The target was a thiol-disulfide isomerase and thioredoxin from Gammaproteobacteria.

Target sequence: MKQSKKPSPQRMTLIALLACTALTCLSACEQTVDPRSLDSKGEWTFINYWAKWCKPCIKEVPELNLLHSREGIRVLGVNYDGAVGEDLQTQLESLNVQFPTLDADPAARFGVERPQVLPTTLVIDPQGTLTTVLVGPQTEASLLAAAGIADTEAMSTGQDSGQE

Starting nanobody, numbered sequentially along the chain: QVQLVESGGGVVQPGRSLRLSCAASGFTIEYYAMGWYRQAPGKQRELVARISDDGSSTNYADSVKGRFTISRDNSKNTMYLQMNSLKPEDTAVYYCAADSGYGEDFPFNHWGQGTQVTVSS

Predicted complex (target, then binder):
């Protein structure tokens, strides 16, 4: 007669379930933060139009995630199909989108038409002015260049005088 | 501004050939699959031919297989449709479009004016 029971997994499963529930509540409590504000002062803002069926958009996501992680820069997404709620969340997770998504298409606010070709990126300066519209997939480097941001800005040592 | 401009249409006799061009401006076609569509009077717009972004894959409507050839020249930002052995049933306005993915979901909602092809005796 051979016994091969292992009851340990059930207890660990219950603990993990409770922890996940608590984390979910914490995420919901951040509703007071408005990551979708277009009035963010002092930052370059890149508004990226994308869709889950758009192959060049998907290829571009890692570059946008890198850009979003930089100091003084933020990326905001626009889901071209207007996905919301659970559908949007599923798409964001599947594509590893690490930047906030706007609720509505901001094109009219900037005096431009809704993009006809995806991906498209609107480049907004720290004063809230649209400076450039980039049609087609970009890299972190091309996005920085469009904003006139040098790759060495994060390493600025403070050149404090014209005295060399 | 994004534009697609079709050209090369005309009136021809059955059995003759035409070559259509689709010139893109405001974006590069390099990253996109491209397609030719046509619409006869009173009919729905239908896919005629499609070509992948690198040109390695093509797809044709059954009614044009063996007669039509889609091609692209990314260095000229232009797509083409060679139409041989034209038939009266090919009479339509022909449109080009760009596709960011595969299938019928075009993110590009702007169609040019199209180019008229008329095949008659």
């Amino acid at each position: 007669m051979k016994q091969s029971k292992k009851p340990s997994p059930q207890r660990m499963t219950l603990i993990a379930l409770l922890a996940c529930t608590a984390l979910t509540c914490l995420s919901a409590c951040e509703q007071t933060v408005d990551p979708r504000s277009l009035d963010s002062k002092g930052e370059w803002t890149f508004i990226n139009y994308w869709a889950k069926w758009c192959k060049p958009c998907i290829k571009e996501v890692p570059e946008l995630n890198l850009l979003h992680s930089r100091e003084g820069i933020r990326v905001l997404g626009v889901n071209y199909d207007g996905a919301v709620g659970e559908d949007l969340q599923t798409q964001l997770e599947s594509l590893n989108v690490q930047f906030p998504t706007l609720d509505a298409d901001p094109a009219a606010r900037f005096g431009v038409e809704r993009p006809q070709v995806l991906p498209t990126t609107l480049v907004i300066d720290p004063q809230g002015t649209l400076t450039t519209v980039l049609v087609g997939p970009q890299t972190e480097a091309s996005l920085l260049a469009a904003a006139g941001i040098a790759d060495t800005e994060a390493m600025s040592t403070g050149q404090d005088s014209g005295q060399e | 501004q994004v534009q697609l401009v079709e050209s090369g249409g005309g009136v021809v006799q059955p059995g003759r050939s035409l070559r259509l061009s689709c010139a893109a401006s405001g974006f590069t076609i390099e990253y996109y699959a491209m397609g030719w569509y046509r619409q006869a009077p009173g009919k729905q717009r239908e896919l005629v031919a499609r070509i992948s972004d690198d040109g390695s894959s093509t797809n044709y409507a059954d009614s044009v297989k063996g007669r039509f050839t889609i091609s692209r020249d990314n260095s000229k930002n232009t797509m083409y449709l060679q139409m041989n052995s034209l038939k009266p049933e090919d009479t339509a306005v022909y449109y080009c479009a760009a596709d960011s993915g595969y299938g019928e979901d075009f993110p590009f909602n702007h169609w040019g004016q199209g180019t008229q092809v008329t095949v008659s005796s």

All structures and binding outcomes here were computational predictions, and none was measured in an assay.

Candidate 1 was Thr28Ser + Phe108Tyr + Asn109Met. It was predicted to be a stronger binder than the starting nanobody. In the binder's CDR3, Asn109 had only grazed target Gln116, whereas Met109 lay against target Trp53, Val117 and Leu118. Positions 28 and 108 made no steady contact before or after. A flexible, nonpolar methionine plausibly suited that hydrophobic patch, though its effect was not isolated. All three edits were kept, forming the parent sequence.

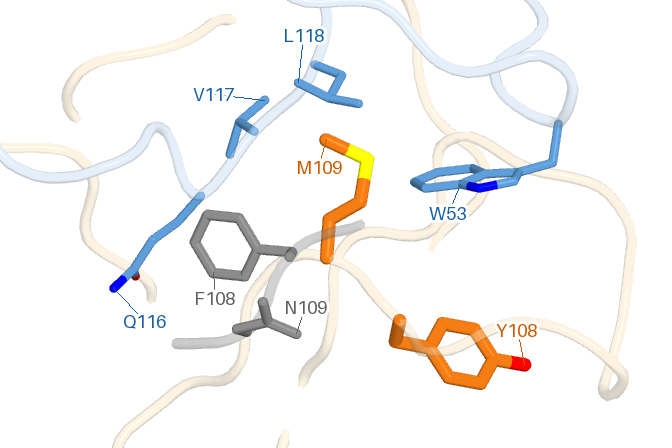
Asn109Met and Phe108Tyr, with the old binder laid onto the new pose, old side chains in gray, new ones in orange, and target Trp53, Gln116, Val117 and Leu118 in blue. Here and below, any dashes link polar atoms that lie close in one sampled model; some don't hold up in repeat predictions, and the text doesn't count them.

Candidate 2, Ser100Arg, performed far worse than the parent sequence in the prediction. Ser100 in CDR3 had made a backbone-to-backbone hydrogen bond with target Lys55 and touched target Pro56. Arg100 rested against target Trp53 instead, and binder Phe27 lost its contact with target Val135. The long, charged side chain probably fitted this largely nonpolar site poorly, and the edit was dropped.

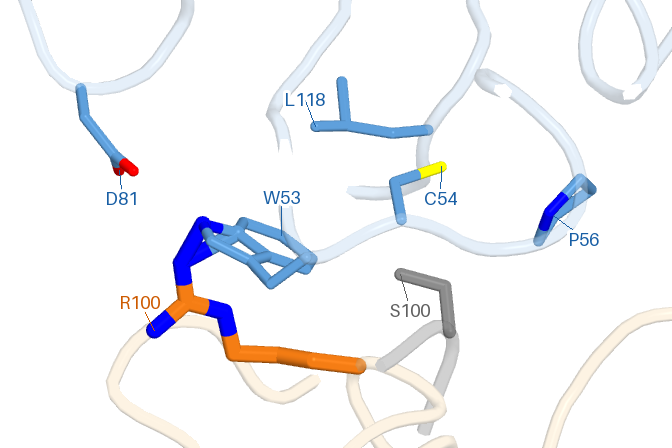
Ser100Arg beside target Trp53, Cys54, Pro56 and Leu118.

Candidate 3 was Gly26Met + Tyr31Ile + Met109Tyr. Its predicted grip on the target loosened sharply. In the parent sequence, Gly26 had skimmed target Val135, Tyr31 had leaned on target Pro137, and Met109 had covered the hydrophobic patch. The variant could not be placed reliably, so there were no new contacts to interpret and no single edit to blame. None was kept.

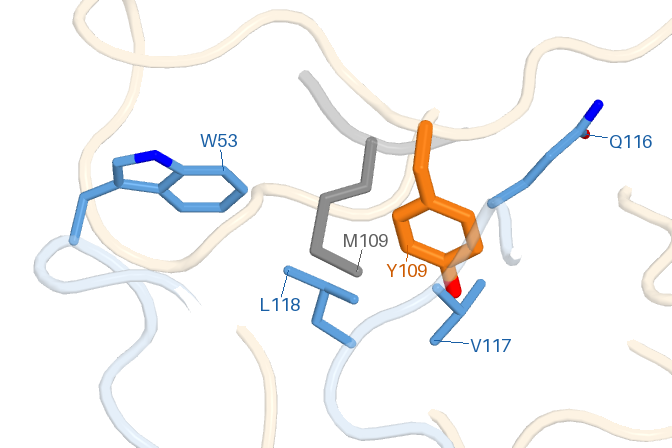
Met109Tyr, laid onto the earlier pose, near target Trp53, Gln116, Val117 and Leu118.

Candidate 4, Phe27Ile + Phe106Ile + His110Tyr, was computed to be a much weaker binder than the parent sequence. Beforehand, Phe27 had contacted target Val117 and Val135, Phe106 had met target Trp53, and His110 had hydrogen-bonded to target Gln116 while lying against it and Val117. Afterward, no trustworthy pose emerged. The effects of the edits could not be separated, and the set was discarded.

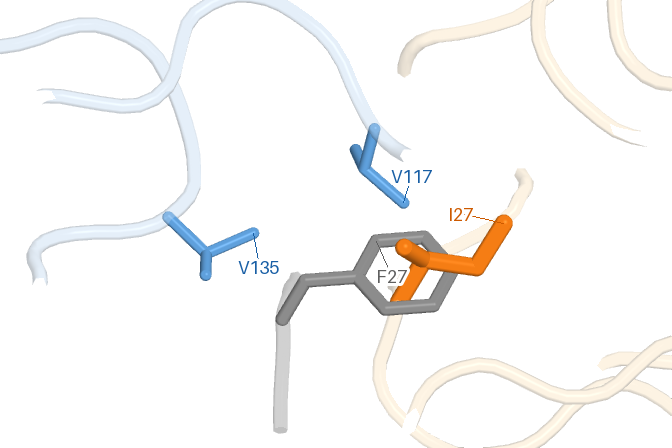
Phe27Ile with target Val117 and Val135.

Candidate 5, Asp53Leu + Ser100Leu, performed better than the parent sequence when modelled against the target. Binder position 53, in CDR2, had no steady contact as either residue. Leu100 gave up serine's contacts with target Lys55 and Pro56 and settled against target Val117. Burying a nonpolar side chain may have been worth more than the lost backbone hydrogen bond, although this pair alone could not establish that. Both edits were carried forward.

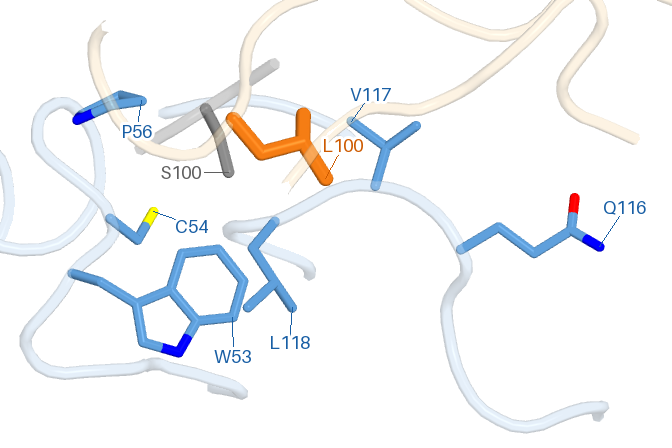
Ser100Leu among target Trp53, Pro56, Val117 and Leu118.

Candidate 6 was Tyr108Leu, and its modelled grip loosened greatly. Binder Tyr108 had by now come to rest on target Trp53, and Leu108 touched the same residue. Binder Phe106 also gained contact with that tryptophan, while His110 lost its packing against target Gln116. An aromatic ring probably matched the flat indole better than a branched side chain did. Tyr108 stayed.

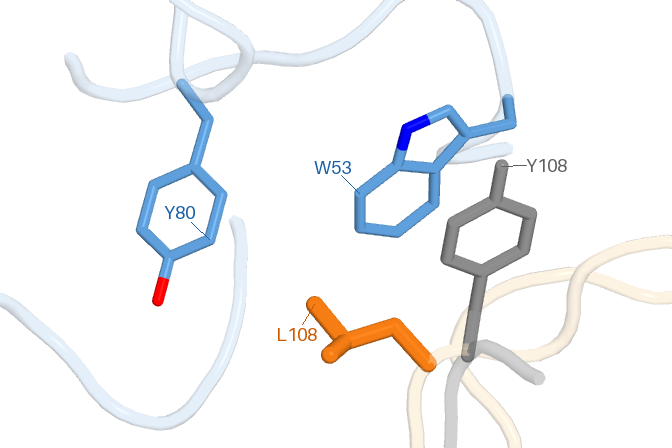
Tyr108Leu with target Trp53 and Tyr80.

Candidate 7, Tyr32Gly, was predicted to be a far weaker binder than the parent sequence. Tyr32 in CDR1 had nestled against target Pro56 and Val117 and hydrogen-bonded to the backbone of target Leu118. With glycine, the binder had no dependable placement. This suggested that the tyrosine was an anchor, supplying both nonpolar surface and a polar bond, and it was retained.

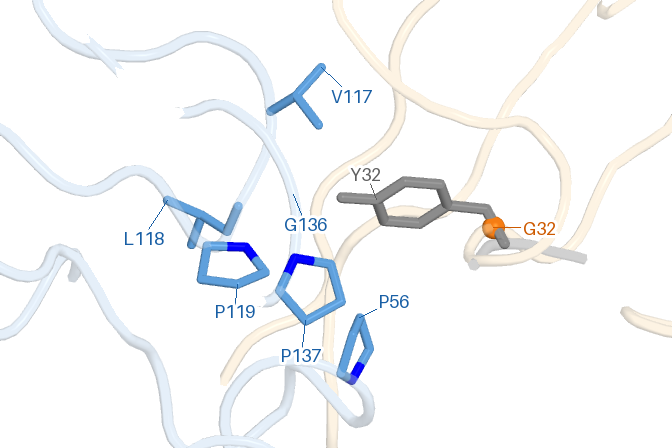
Tyr32Gly, laid onto the earlier pose, near target Pro56, Val117, Leu118 and Pro137.

Candidate 8, Tyr102Gln, performed better than the parent sequence in the computation. Both the old and new CDR3 residues lay against target Lys55, so the contacts did not explain the gain. A slimmer, flexible polar side chain may simply have been easier to accommodate beside the lysine. Gln102 joined the parent sequence.

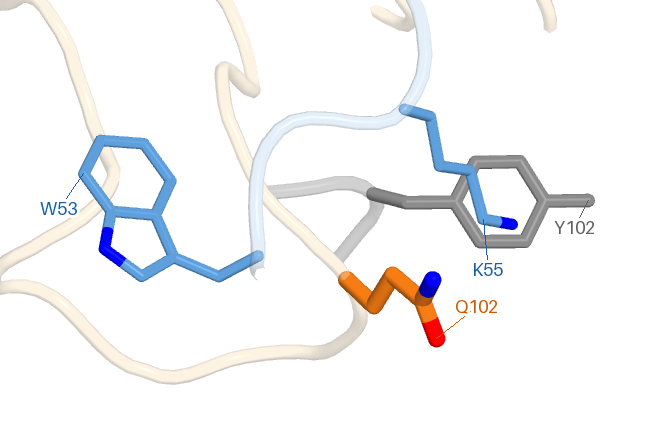
Tyr102Gln beside target Trp53 and Lys55.

Candidate 9 was Tyr31Phe + Leu100Ser. Its predicted grip loosened. Phe31 kept the contact that tyrosine had made with target Pro137. Ser100 exchanged leucine's contact with target Val117 for hydrogen bonds to the backbones of target Lys55 and Leu118, and binder framework residue Val2 lost touch with target Gln116. The new bonds apparently did not repay the lost packing, though either edit could have contributed. Neither was kept.

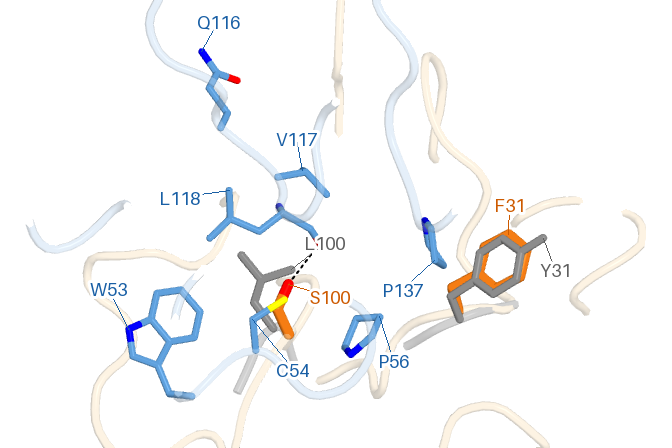
Leu100Ser and Tyr31Phe with target Trp53, Val117, Leu118 and Pro137.

Candidate 10, Gly26Tyr + Leu100Ser + Tyr108Val, was modelled as a weaker binder than the parent sequence. Tyr26, like glycine, only brushed target Val135. Ser100 left target Val117, touching target Trp53 and forming the backbone bond with Lys55, while Val108 lost the tyrosine's hold on Trp53. Binder Gln102 and Phe106 gained contact with that tryptophan, and Tyr32 with target Leu118, but these additions evidently did not compensate. The parent sequence stood.

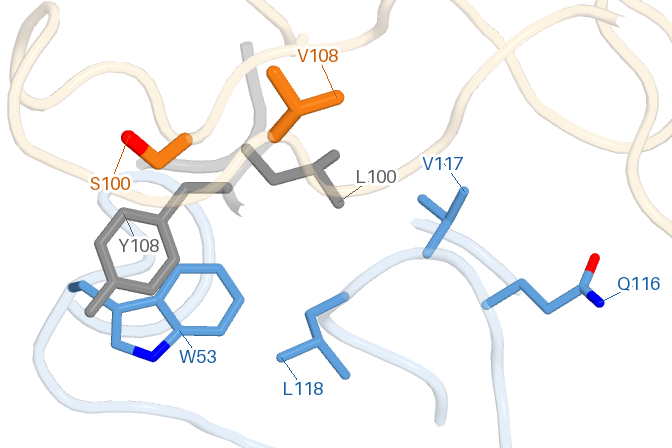
Leu100Ser and Tyr108Val with target Trp53, Gln116, Val117 and Leu118.

Candidate 11 was Leu100Ser alone. It was predicted to perform far worse than the parent sequence. Again the contact with target Val117 gave way to a backbone bond with target Lys55. This isolated the value of Leu100, which was retained, and supported the inference that nonpolar packing mattered more here than that bond. The contacts did not settle why candidates 9 and 10, carrying the same edit, had suffered less.

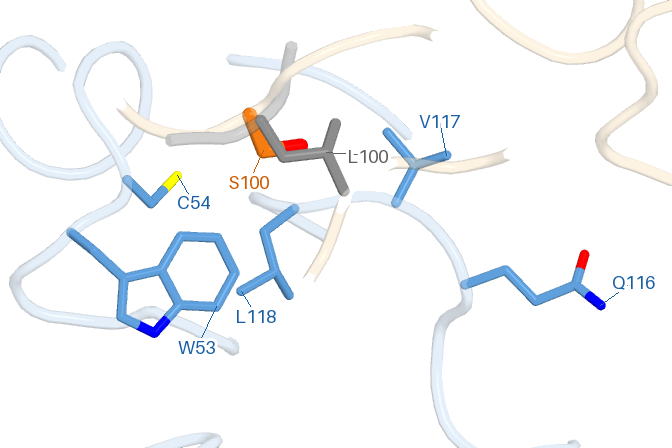
Leu100Ser among target Trp53, Cys54, Val117 and Leu118.

Candidate 12 was Tyr108Asp, and its computed grip loosened markedly. Asp108 still touched target Trp53, which binder Leu100 now reached too, but binder Val2 parted from target Gln116. A small carboxylate is costly to remove from water and probably made a poor partner for the indole. As with leucine at this position, merely keeping the contact was not enough, and the edit was rejected.

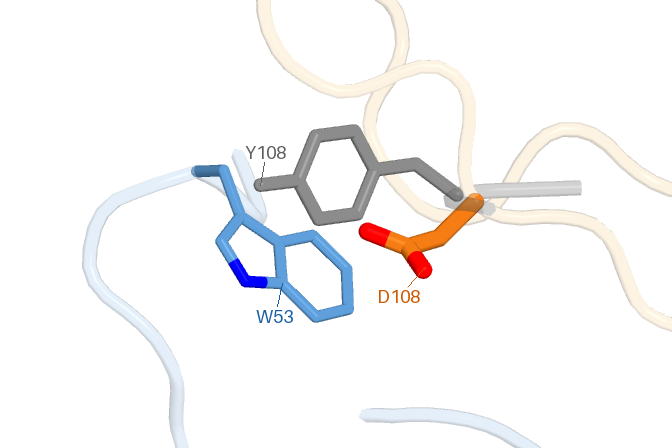
Tyr108Asp beside target Trp53.

Candidate 13, His110Tyr, was predicted to be a stronger binder than the parent sequence. Both residues lay against target Gln116 and Val117, so the partners were unchanged, but the larger ring may have covered them more fully. The same edit had been part of candidate 4, whose loss therefore more likely reflected the accompanying edits or the earlier background. Tyr110 was carried forward.

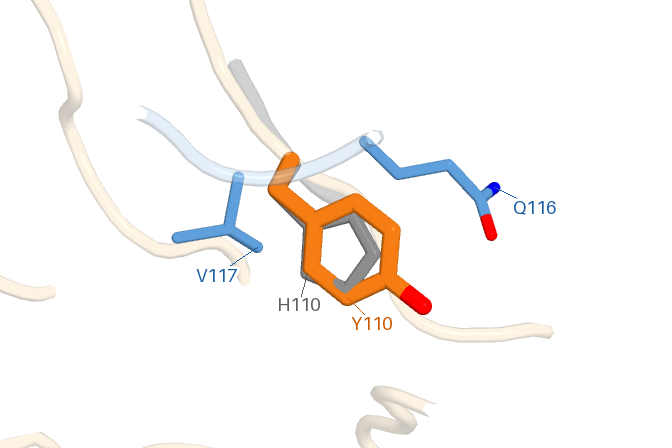
His110Tyr with target Gln116 and Val117.

Candidate 14, Leu100Phe, performed far worse than the parent sequence in the prediction. Leu100 had contacted target Trp53 and Val117, and Phe100 kept both while adding Leu118. The contacts alone did not account for the loss. Possibly the rigid ring was too bulky for a space that leucine fitted, in which case shape mattered as well as hydrophobicity. Leu100 stayed.

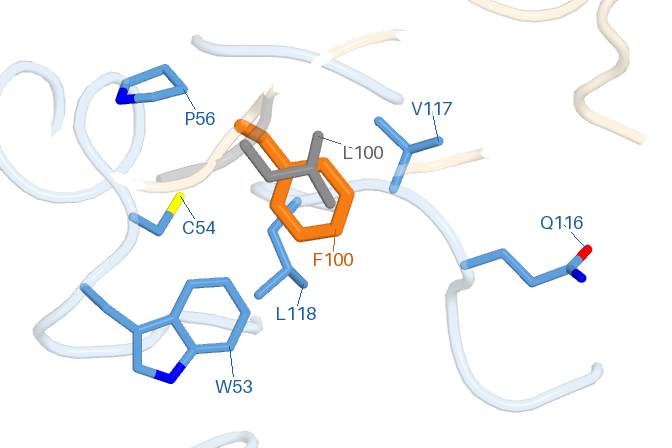
Leu100Phe among target Trp53, Pro56, Val117 and Leu118.

Candidate 15 was Phe27Ile + Tyr108Val + Tyr110Gln. Its predicted grip loosened severely. Phe27 had rested on target Val117 and Val135, Tyr108 on target Trp53, and Tyr110 on target Gln116 and Val117. With all three rings replaced, no reliable binding arrangement was found. The combined loss of aromatic surface was a likely cause, and none of the edits was kept.

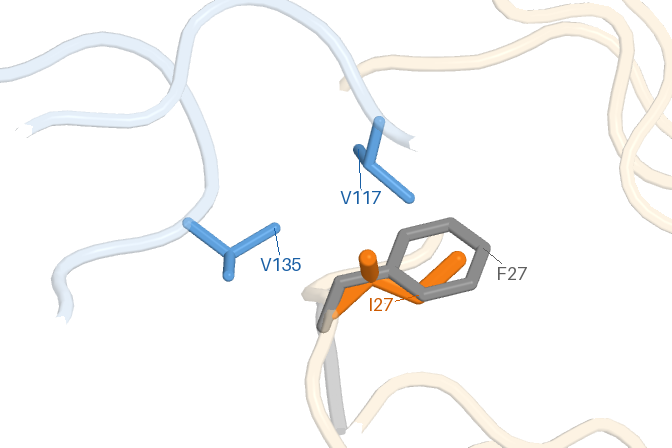
Phe27Ile beside target Val117 and Val135.

The best design was candidate 13, carrying Thr28Ser + Asp53Leu + Ser100Leu + Tyr102Gln + Phe108Tyr + Asn109Met + His110Tyr. It was predicted to bind far better than the starting nanobody, with a confidently modelled interface.

Final sequence: QVQLVESGGGVVQPGRSLRLSCAASGFSIEYYAMGWYRQAPGKQRELVARISLDGSSTNYADSVKGRFTISRDNSKNTMYLQMNSLKPEDTAVYYCAADLGQGEDFPYMYWGQGTQVTVSS

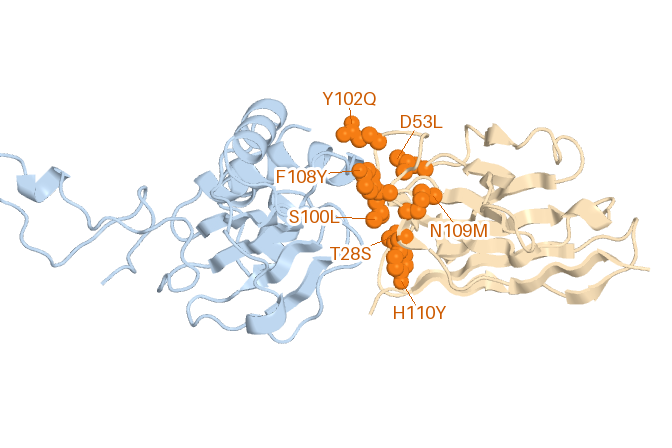
The whole final complex, with the target in pale blue, the binder in pale orange and side chains that differ from the start as orange spheres.

Overall, the predictions favored a binder that covered target Trp53 and Val117 with well-fitted nonpolar and aromatic side chains. In CDR3, that meant leucine at 100 touching both, tyrosine at 108 on Trp53, and tyrosine at 110 over Gln116 and Val117. Glutamine was preferred to tyrosine at 102, where in the final complex it hydrogen-bonded to the backbones of target Lys52 and Trp53. The rest of the interface came from binder Val2 and Phe27 on target Val117 and Val135, Tyr31 on target Pro137, and Tyr32 with its bond to the backbone of target Leu118. Binder Ser28, Leu53 and Met109 were never tested alone and were not among the final contacts.

The predictions disfavored serine, arginine or phenylalanine at 100, leucine or aspartate at 108, removal of the Tyr32 side chain, and replacement of several interface rings at once.